Designing a minibinder for a Knr4/Smi1-like protein

This site on a Knr4/Smi1-like domain-containing protein from Gammaproteobacteria mixes acidic, basic and nonpolar side chains. A binder must cover the greasy parts while compensating any charges it takes out of water. The structures and binding effects here are all model predictions, and experiments might disagree.

Target: MDALNKIYLPPKDRAGIPPKSGWSHLEQQVGVTFPRDFKEITEAYGSGAFSSFLFLINPFEEYEGYDYLSDITRITDADAELSKQTFFTQSPYPNKSGLFPLAATDNGDTIYFKPSQDIDCYDLYLYDSRRGNNEVYNMTLADFIGEWASGQLKSKILEAPDNTDFQQ

Starting binder, 71 residues: MRFTVNLETTGETYEVDLSINEDGEIRAIVFDADGRQLSEDDFPPADFAGKTPQQVAFLIVIFHLFRPPRR

Structure prediction before any mutation:
């Protein structure tokens, strides 16, 4: 969290902030325990995009017509369809321990975590928008975004951003 | 040429209109089951080397589904 907040200024008037008990209800509904820092970033920033490009898939998004479960299902069902063509080789949610989407880019690149019992130590799977290339990182989502924004992330999929704005 | 794409996981149906533009790229228009246009994109043919037109239509629907809705 500290590195991320040094790069991006959290907005003063946040949108899409979790209600009381919102995380426990959501985790019960999806059957997955989210990483600690996914929750912390969501609470600190609300809905929006880092450098107008990379955004968390916010479960508490408030814009009209948004349905979080439909958004997750759109991604994971498409992943399941691709797995029949051998493009997506990981098991997607809702399979047991299946990759669960946490973040995406405007291009459709998607960052998943592999559910585990350790909410502070987990793997991130970055797939490009066509799922033909992937990269695996053992780091928190906050550290991932911080390294991406600072140009320290050595990714063949994501280019370093050209700004440090968080856009609502 | 128009192709029907049926997704086995969801049961959803899409229509894809594939053509070749003057630059040799694949023009693809994706429609939902009600005929509403969802996207229009051009693709280099190398992106789909070795694929049949039906397989190209399938992949283009999947790639459309990965793109986030406008925020």
């Amino acid at each position: 969290m500290d590195a991320l907040n040094k790069i991006y200024l959290p907005p003063k008037d946040r949108a899409g902030i979790p209600p009381k008990s919102g995380w426990s209800h959501l985790e019960q509904q999806v059957g997955v325990t989210f990483p600690r820092d996914f929750k912390e970033i969501t609470e600190a920033y609300g809905s929006g995009a880092f450098s107008s490009f990379l955004f968390l898939i916010n479960p508490f998004e408030e814009y009209e017509g948004y349905d979080y479960l439909s958004d997750i299902t759109r991604i994971t069902d498409a992943d399941a369809e691709l797995s029949k063509q051998t493009f997506f080789t990981q098991s997607p949610y809702p399979n047991k321990s299946g990759l669960f989407p946490l973040a995406a880019t405007d291009n459709g690149d998607t960052i998943y975590f592999k559910p585990s019992q350790d909410i502070d130590c987990y793997d991130l799977y970055l797939y490009d928008s066509r799922r033909g290339n992937n990269e695996v990182y053992n780091m928190t989502l906050a550290d991932f975004i911080g390294e991406w924004a600072s140009g320290q992330l050595k990714s063949k999929i994501l280019e370093a951003p050209d700004n440090t704005d968080f856009q609502q | 040429m128009r192709f029907t794409v049926n997704l086995e996981t969801t049961g959803e149906t899409y229509e894809v209109d594939l053509s070749i533009n003057e630059d040799g790229e694949i023009r693809a228009i994706v429609f939902d089951a009600d005929g509403r246009q969802l996207s229009e994109d051009d693709f280099p043919p190398a992106d789909f080397a070795g694929k049949t037109p039906q397989q190209v239509a399938f992949l283009i629907v999947i790639f459309h589904l990965f793109r986030p809705p406008r925020r």

Each step makes swaps in the binder and is compared with the reference, the best design so far.

1. What is the predicted verdict on Q55E? Result: Neutral. This position in the binder's helix makes no lasting target contact as glutamine or glutamate, so the added charge has no evident partner. The starting design remains the reference.

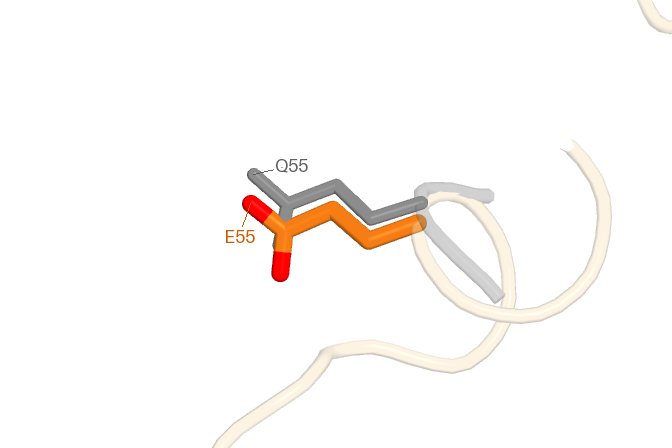
Q55E has no target residue near enough to draw; close-ups show old side chains in gray, new ones in orange and target residues in blue. Each close-up shows one of several predicted models, with close polar atoms joined by dashes; the text goes by what most predictions agree on, which may be fewer bonds.

2. How would modelled binding shift with L7S? Result: It would likely weaken sharply. Leu7, in the binder's first strand, rests against target Glu81, and with serine the model cannot place the binder reliably. A small polar side chain may give this region too little support.

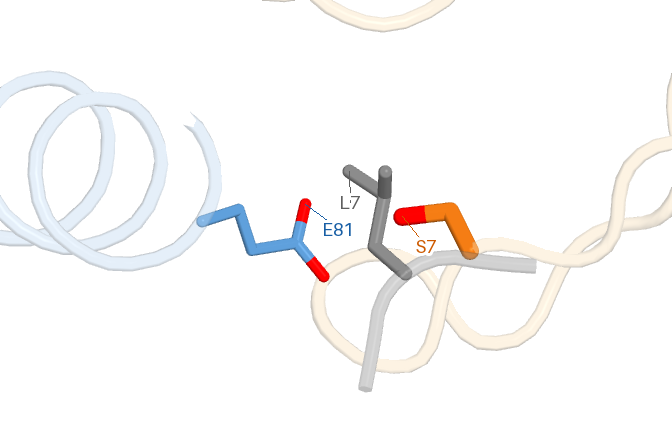
L7S beside target Glu81.

3. Would I regret ordering E8D/F58L, going by predicted binding? Result: Probably; it gets worse. In the reference, the binder's loop residue Glu8 forms a salt bridge with target Lys84, and its helix residue Phe58 lies against target Glu81 and Gln85. Both replacements have less reach, but the variant's pose is uncertain and neither can be singled out.

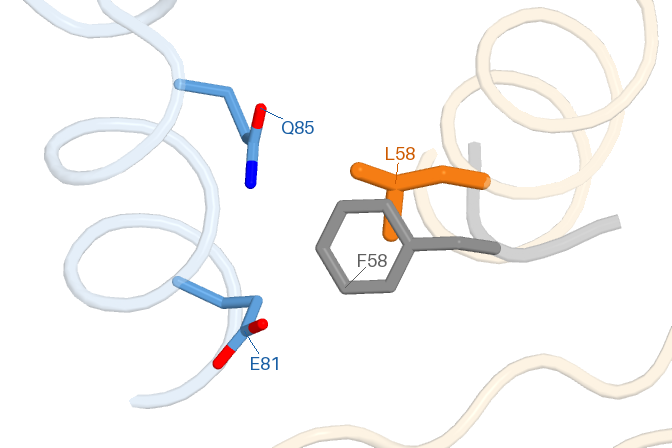
F58L with target Glu81 and Gln85.

4. With T9I, does the modelled binder hold on any differently? Result: Yes, it holds on better. Binder Thr9, in a loop, touches target Asp77 and Glu81. Isoleucine gives up the side-chain hydrogen bond to Glu81, keeps the backbone one, and extends the packing to target Ala80 and Lys84. Even charged residues have nonpolar stems, and covering these probably repays the lost bond. T9I is carried forward.

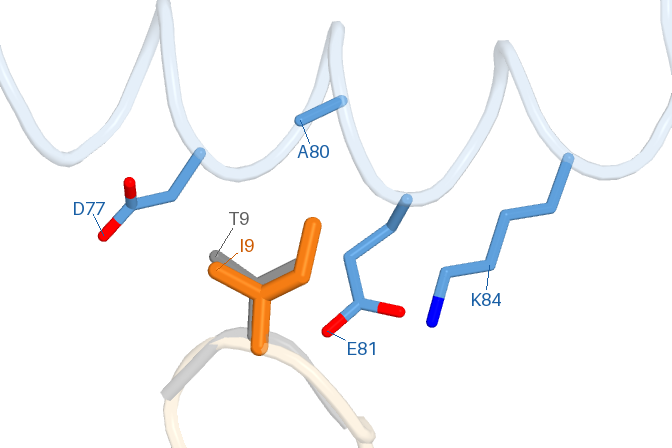
T9I among target Asp77, Ala80, Glu81 and Lys84.

5. What does F63H/F66K do to predicted affinity? Result: Raises it. In the binder's helix, His63 lies against target Arg130 as phenylalanine did. Phe66 touched target Ala78, Asp79, Leu82 and Arg131; lysine keeps Ala78, forms a salt bridge with Asp79 and hydrogen-bonds to target Thr110 and Tyr112. This polar pocket plausibly suits an amine on a long stem, though the step cannot divide the credit. Both swaps join the reference.

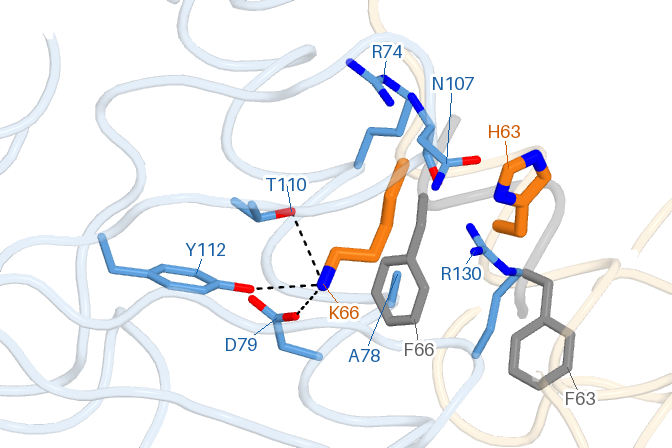
F66K and F63H near target Asp79, Thr110, Tyr112 and Arg130.

6. What is the computed verdict on I9T? Result: Detrimental. Restoring the binder's threonine recovers its hydrogen bond to target Glu81 but loses contact with target Ala80 and Lys84. This supports the reading that nonpolar coverage is worth more here, and Ile9 stays.

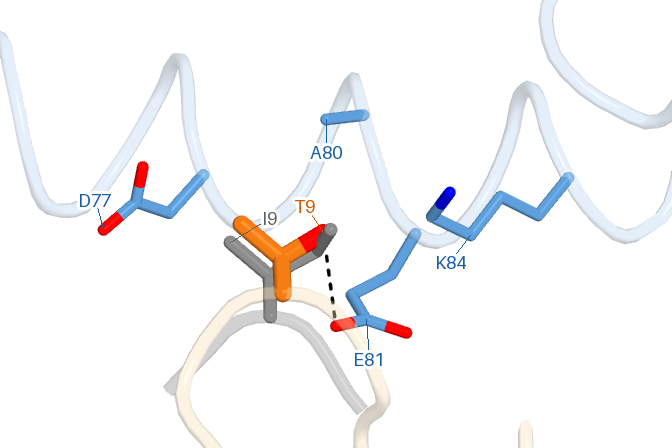
I9T with target Asp77, Ala80, Glu81 and Lys84.

7. How would predicted binding shift with K51W/L65D/P68Y? Result: It would likely weaken greatly. In the reference, binder Lys51 touches target Phe87, the backbone of binder Leu65 bonds to target Arg74, and binder Pro68 sits against target Phe55, Ala104 and Thr105. The variant has no dependable pose. Bulkier loop residues or an acid in the helix could each be responsible, so all are dropped.

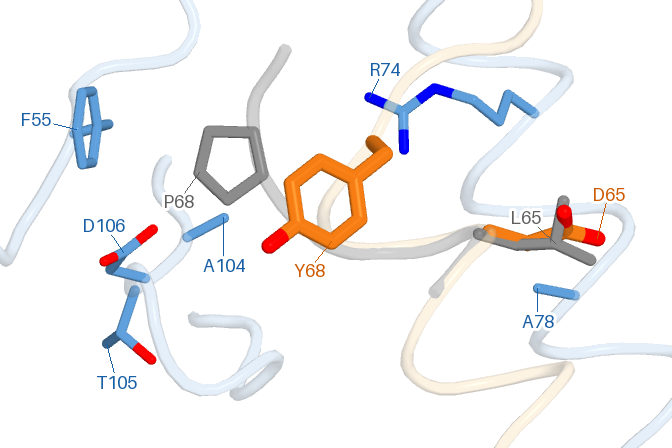
P68Y and L65D, overlaid on the reference pose, near target Phe55, Arg74, Ala78 and Ala104.

8. Would I regret E8Q/I62V, as far as modelled binding goes? Result: Not really; it is about the same. Binder Gln8 loses the salt bridge to target Lys84 but still leans on it and keeps the backbone bond to target Glu81. In the binder's helix, Val62 retains target Leu82 while letting go of Ala78. The salt bridge appears dispensable, unless the swaps offset each other. The reference stands.

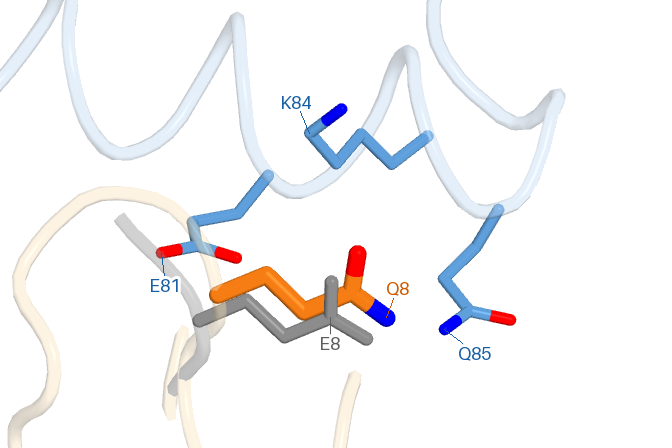
E8Q beside target Glu81, Lys84 and Gln85.

9. With F48E/F58H/R71V, does the predicted hold change? Result: Yes, it loosens. Binder loop position 48 leaves target Arg130, despite gaining the opposite charge. Binder His58 keeps only Gln85 of the target patch that also included Glu81, Leu82 and Phe87. At the binder's tip, Val71 loses the salt bridge to target Glu61 and merely grazes target Tyr63. Any of these losses could contribute, and none of the swaps is kept.

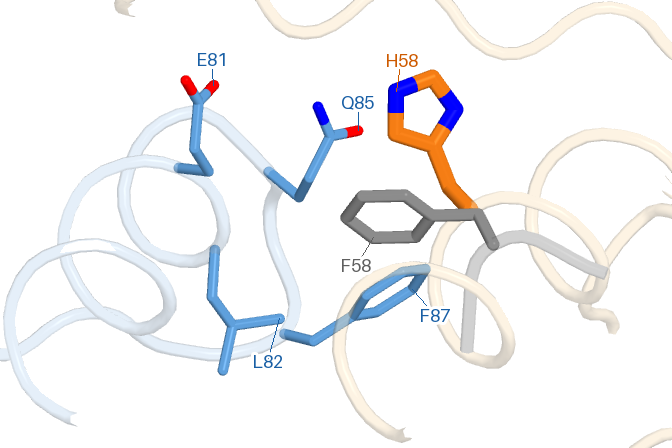
F58H with target Glu81, Leu82, Gln85 and Phe87.

10. What does L7I do to computed affinity? Result: Lowers it. Either side chain touches target Glu81, so the direct contact does not explain the drop. Binder Thr10 does lose its backbone bond to Glu81. Taken with L7S, this suggests that leucine's particular shape helps position the adjoining loop, and Leu7 stays.

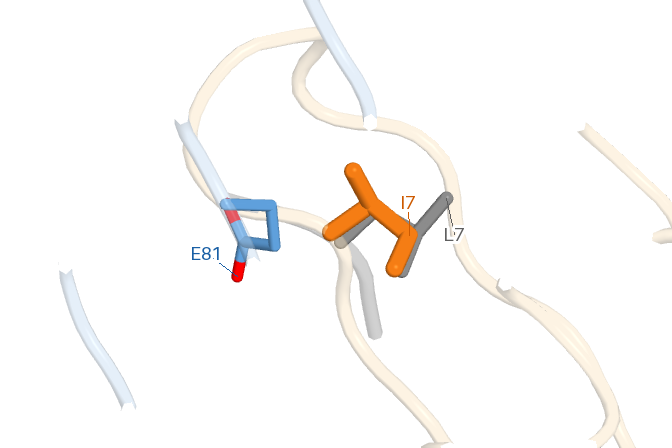
L7I beside target Glu81.

11. What is the predicted verdict on R67Q/R70K/R71S? Result: Detrimental. In the reference, the binder's tail arginines form salt bridges, Arg67 and Arg70 with target Asp106 and Arg71 with target Glu61. Afterwards Gln67 keeps only its backbone bond to target Arg74, while Lys70 and Ser71 have no stable partner. Losing these anchors with little in return probably costs binding, and the reference is unchanged.

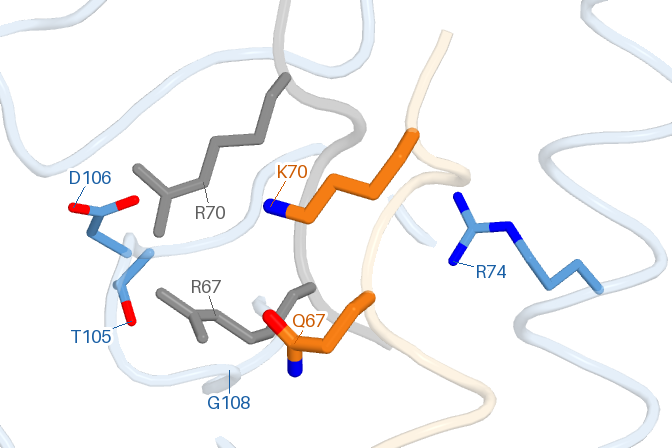
R67Q and R70K near target Arg74, Thr105, Asp106 and Gly108.

12. How would modelled binding shift with L59W/R67M/R70K? Result: It would probably strengthen. Leu59 in the binder's helix touched only target Phe87, whereas tryptophan also spans target Leu82, Ser129, Arg130 and Gly132. Binder Met67 keeps the backbone bond to target Arg74 and lies along target Asp106 and Asn107, while binder Lys70 just brushes target Tyr63. The salt bridges to Asp106 disappear, so broader packing may outweigh them, although no swap is tested alone. All three enter the reference.

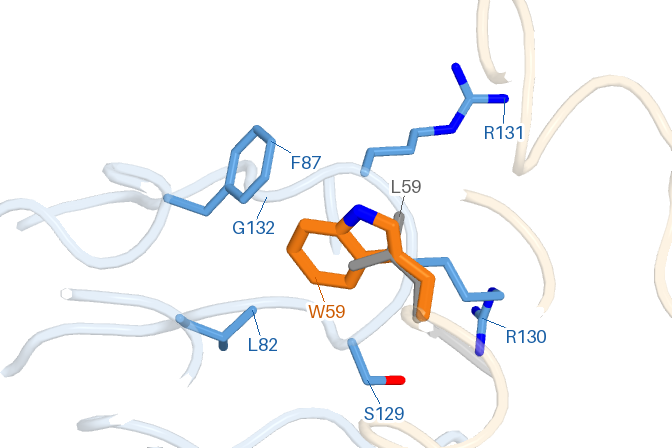
L59W among target Leu82, Phe87, Ser129, Arg130 and Gly132.

13. Would I regret L65W/M67Q, judging by predicted binding? Result: Probably; it gets much worse. Binder Leu65 fitted against target Arg74 and Ala78, and binder Met67 against target Asp106 and Asn107. No trustworthy pose emerges for the variant. Tryptophan may crowd the target helix, or glutamine may replace methionine's packing poorly. Neither is kept.

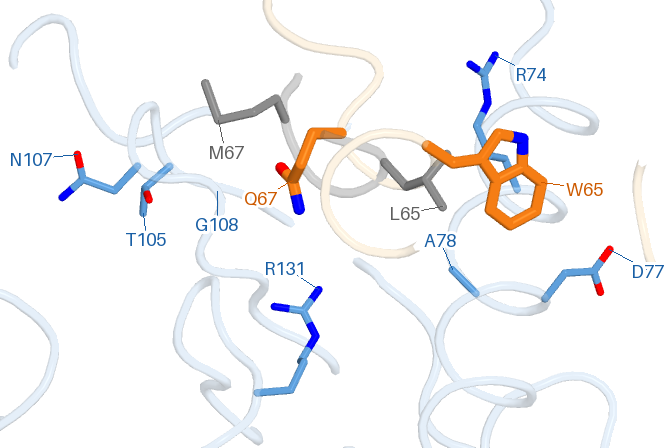
L65W and M67Q near target Arg74, Asp77, Ala78 and Asn107.

14. With K66A, does the modelled binder hold on any differently? Result: Yes, far more weakly. Binder Lys66 runs past target Ile75, Gly108 and Ser129, pairing with Asp79 and hydrogen-bonding to Tyr112. Alanine can neither fill that space nor make those bonds, and the pose becomes uncertain. This lone swap shows that the side chain matters in the model, without separating length from charge. Lys66 stays.

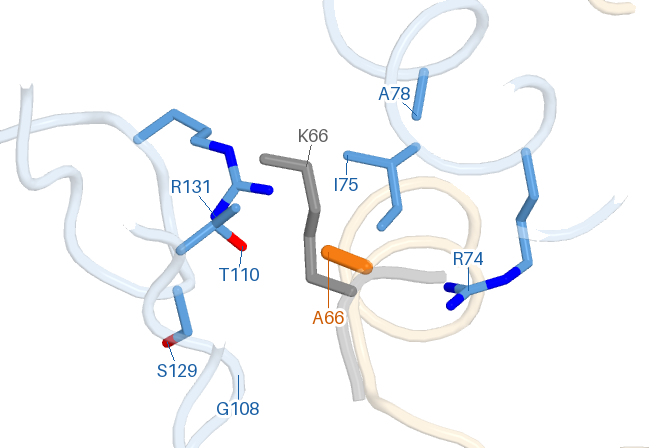
K66A among target Ile75, Ala78, Gly108 and Ser129.

15. What does E8Y/I62T/P68V do to expected affinity? Result: Lowers it greatly. The swaps disturb separate regions: binder Glu8 at target Glu81 and Lys84, binder Ile62 at target Ala78 and Leu82, and binder Pro68 at target Phe55, Ala104 and Thr105. A hydroxyl on a greasy patch or the loss of proline's rigidity might hurt, but no reliable pose is available to tell. The reference stands.

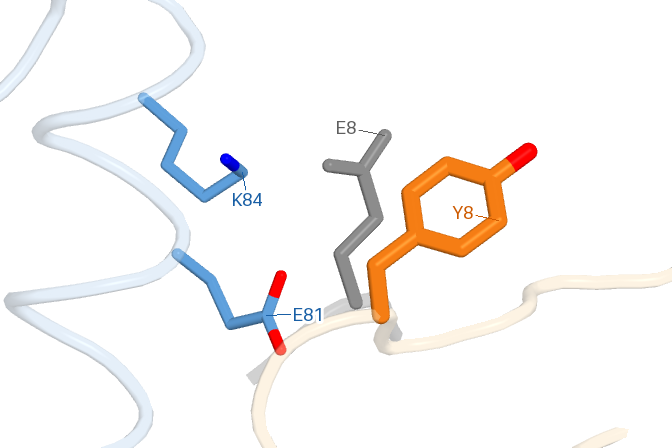
E8Y, overlaid on the reference pose, beside target Glu81 and Lys84.

16. What is the computed verdict on E8G/F58Y? Result: Strongly detrimental. Binder Gly8 keeps the backbone bond to target Glu81 but loses all contact with target Lys84. Binder Tyr58 still touches target Leu82, trading Gln85 for Glu81. Since step 8 tolerated losing the salt bridge, lost packing, a floppier loop or the added hydroxyl are likelier causes. Both swaps are dropped.

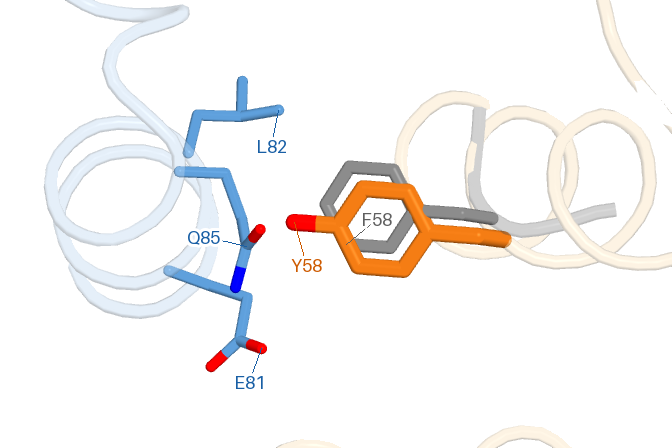
F58Y with target Glu81, Leu82 and Gln85.

17. How would predicted binding shift with D47F/H63Y/P68L? Result: It would likely weaken sharply. Binder loop residue Asp47 formed salt bridges with target Arg130 and Arg131, and binder His63 hydrogen-bonded to target Ser129 and Arg130. Their replacements merely rest against these residues. Binder Leu68 keeps target Phe55 but moves from Ala104 and Thr105 to Ile57, Asp71 and Ile75. Covering the arginines without polar partners may be costly, though the swaps cannot be separated. None is kept.

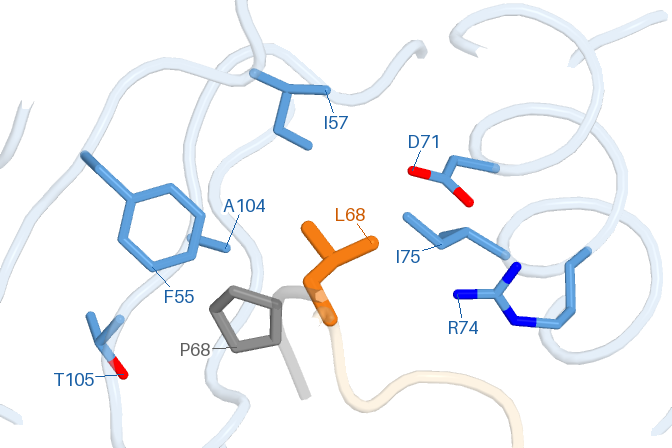
P68L among target Phe55, Ile57, Asp71, Ile75, Ala104 and Thr105.

18. Would I regret H63Q/K66Y, on predicted binding? Result: Probably; it gets far worse. Binder Gln63 keeps the hydrogen bond to target Arg130 but loses the one to Ser129. Binder Tyr66 packs widely and hydrogen-bonds to target Asp79, yet gives up the salt bridge and the bond to target Tyr112. This suggests that bulk cannot replace lysine's charge, although H63Q may share the blame. The reference stands.

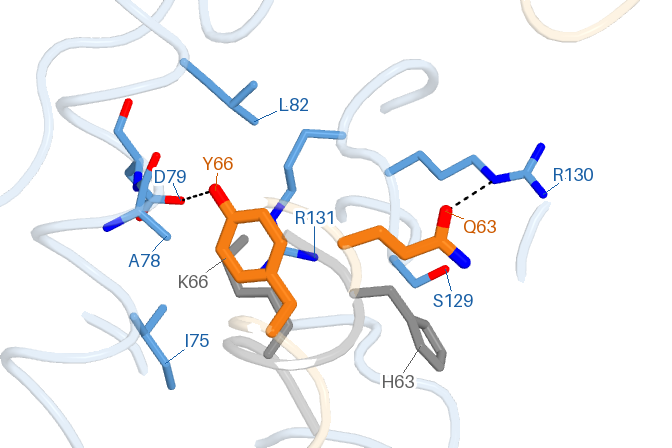
K66Y and H63Q near target Ile75, Asp79, Leu82, Ser129 and Arg130.

The best design comes from step 12 and carries T9I/L59W/F63H/F66K/R67M/R70K. It has a confidently modelled interface and is predicted to bind far better than the start.

Final binder: MRFTVNLEITGETYEVDLSINEDGEIRAIVFDADGRQLSEDDFPPADFAGKTPQQVAFWIVIHHLKMPPKR

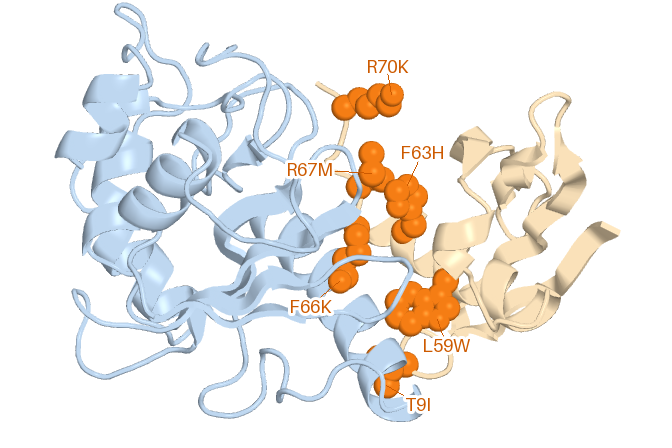
The final complex, with the target pale blue, the binder pale orange and the side chains that differ from the start as orange spheres.

The predictions favor a binder that packs along the target helix from Arg74 to Gln85 and supplies polar partners in select places. Single swaps give the clearest evidence: leucine at binder position 7, isoleucine at 9 to cover target Ala80 and the neighboring charged stems, and lysine at 66 to reach target Asp79 and Tyr112.

Combined swaps more tentatively favor binder Phe58, Trp59 and a nonpolar residue at 62 around target Leu82, with Asp47, Phe48 and His63 facing the target's Ser129 to Arg131 loop. They also support binder Leu65 by target Arg74, Met67 by Asp106, Pro68 by Phe55 and Arg71 by Glu61. Charge seems optional at binder positions 8 and 55. The models argue against small side chains at 7 or 66, extra bulk at 65 or 68, and trading the polar partners of target Asp79 and Arg130 for aromatic rings.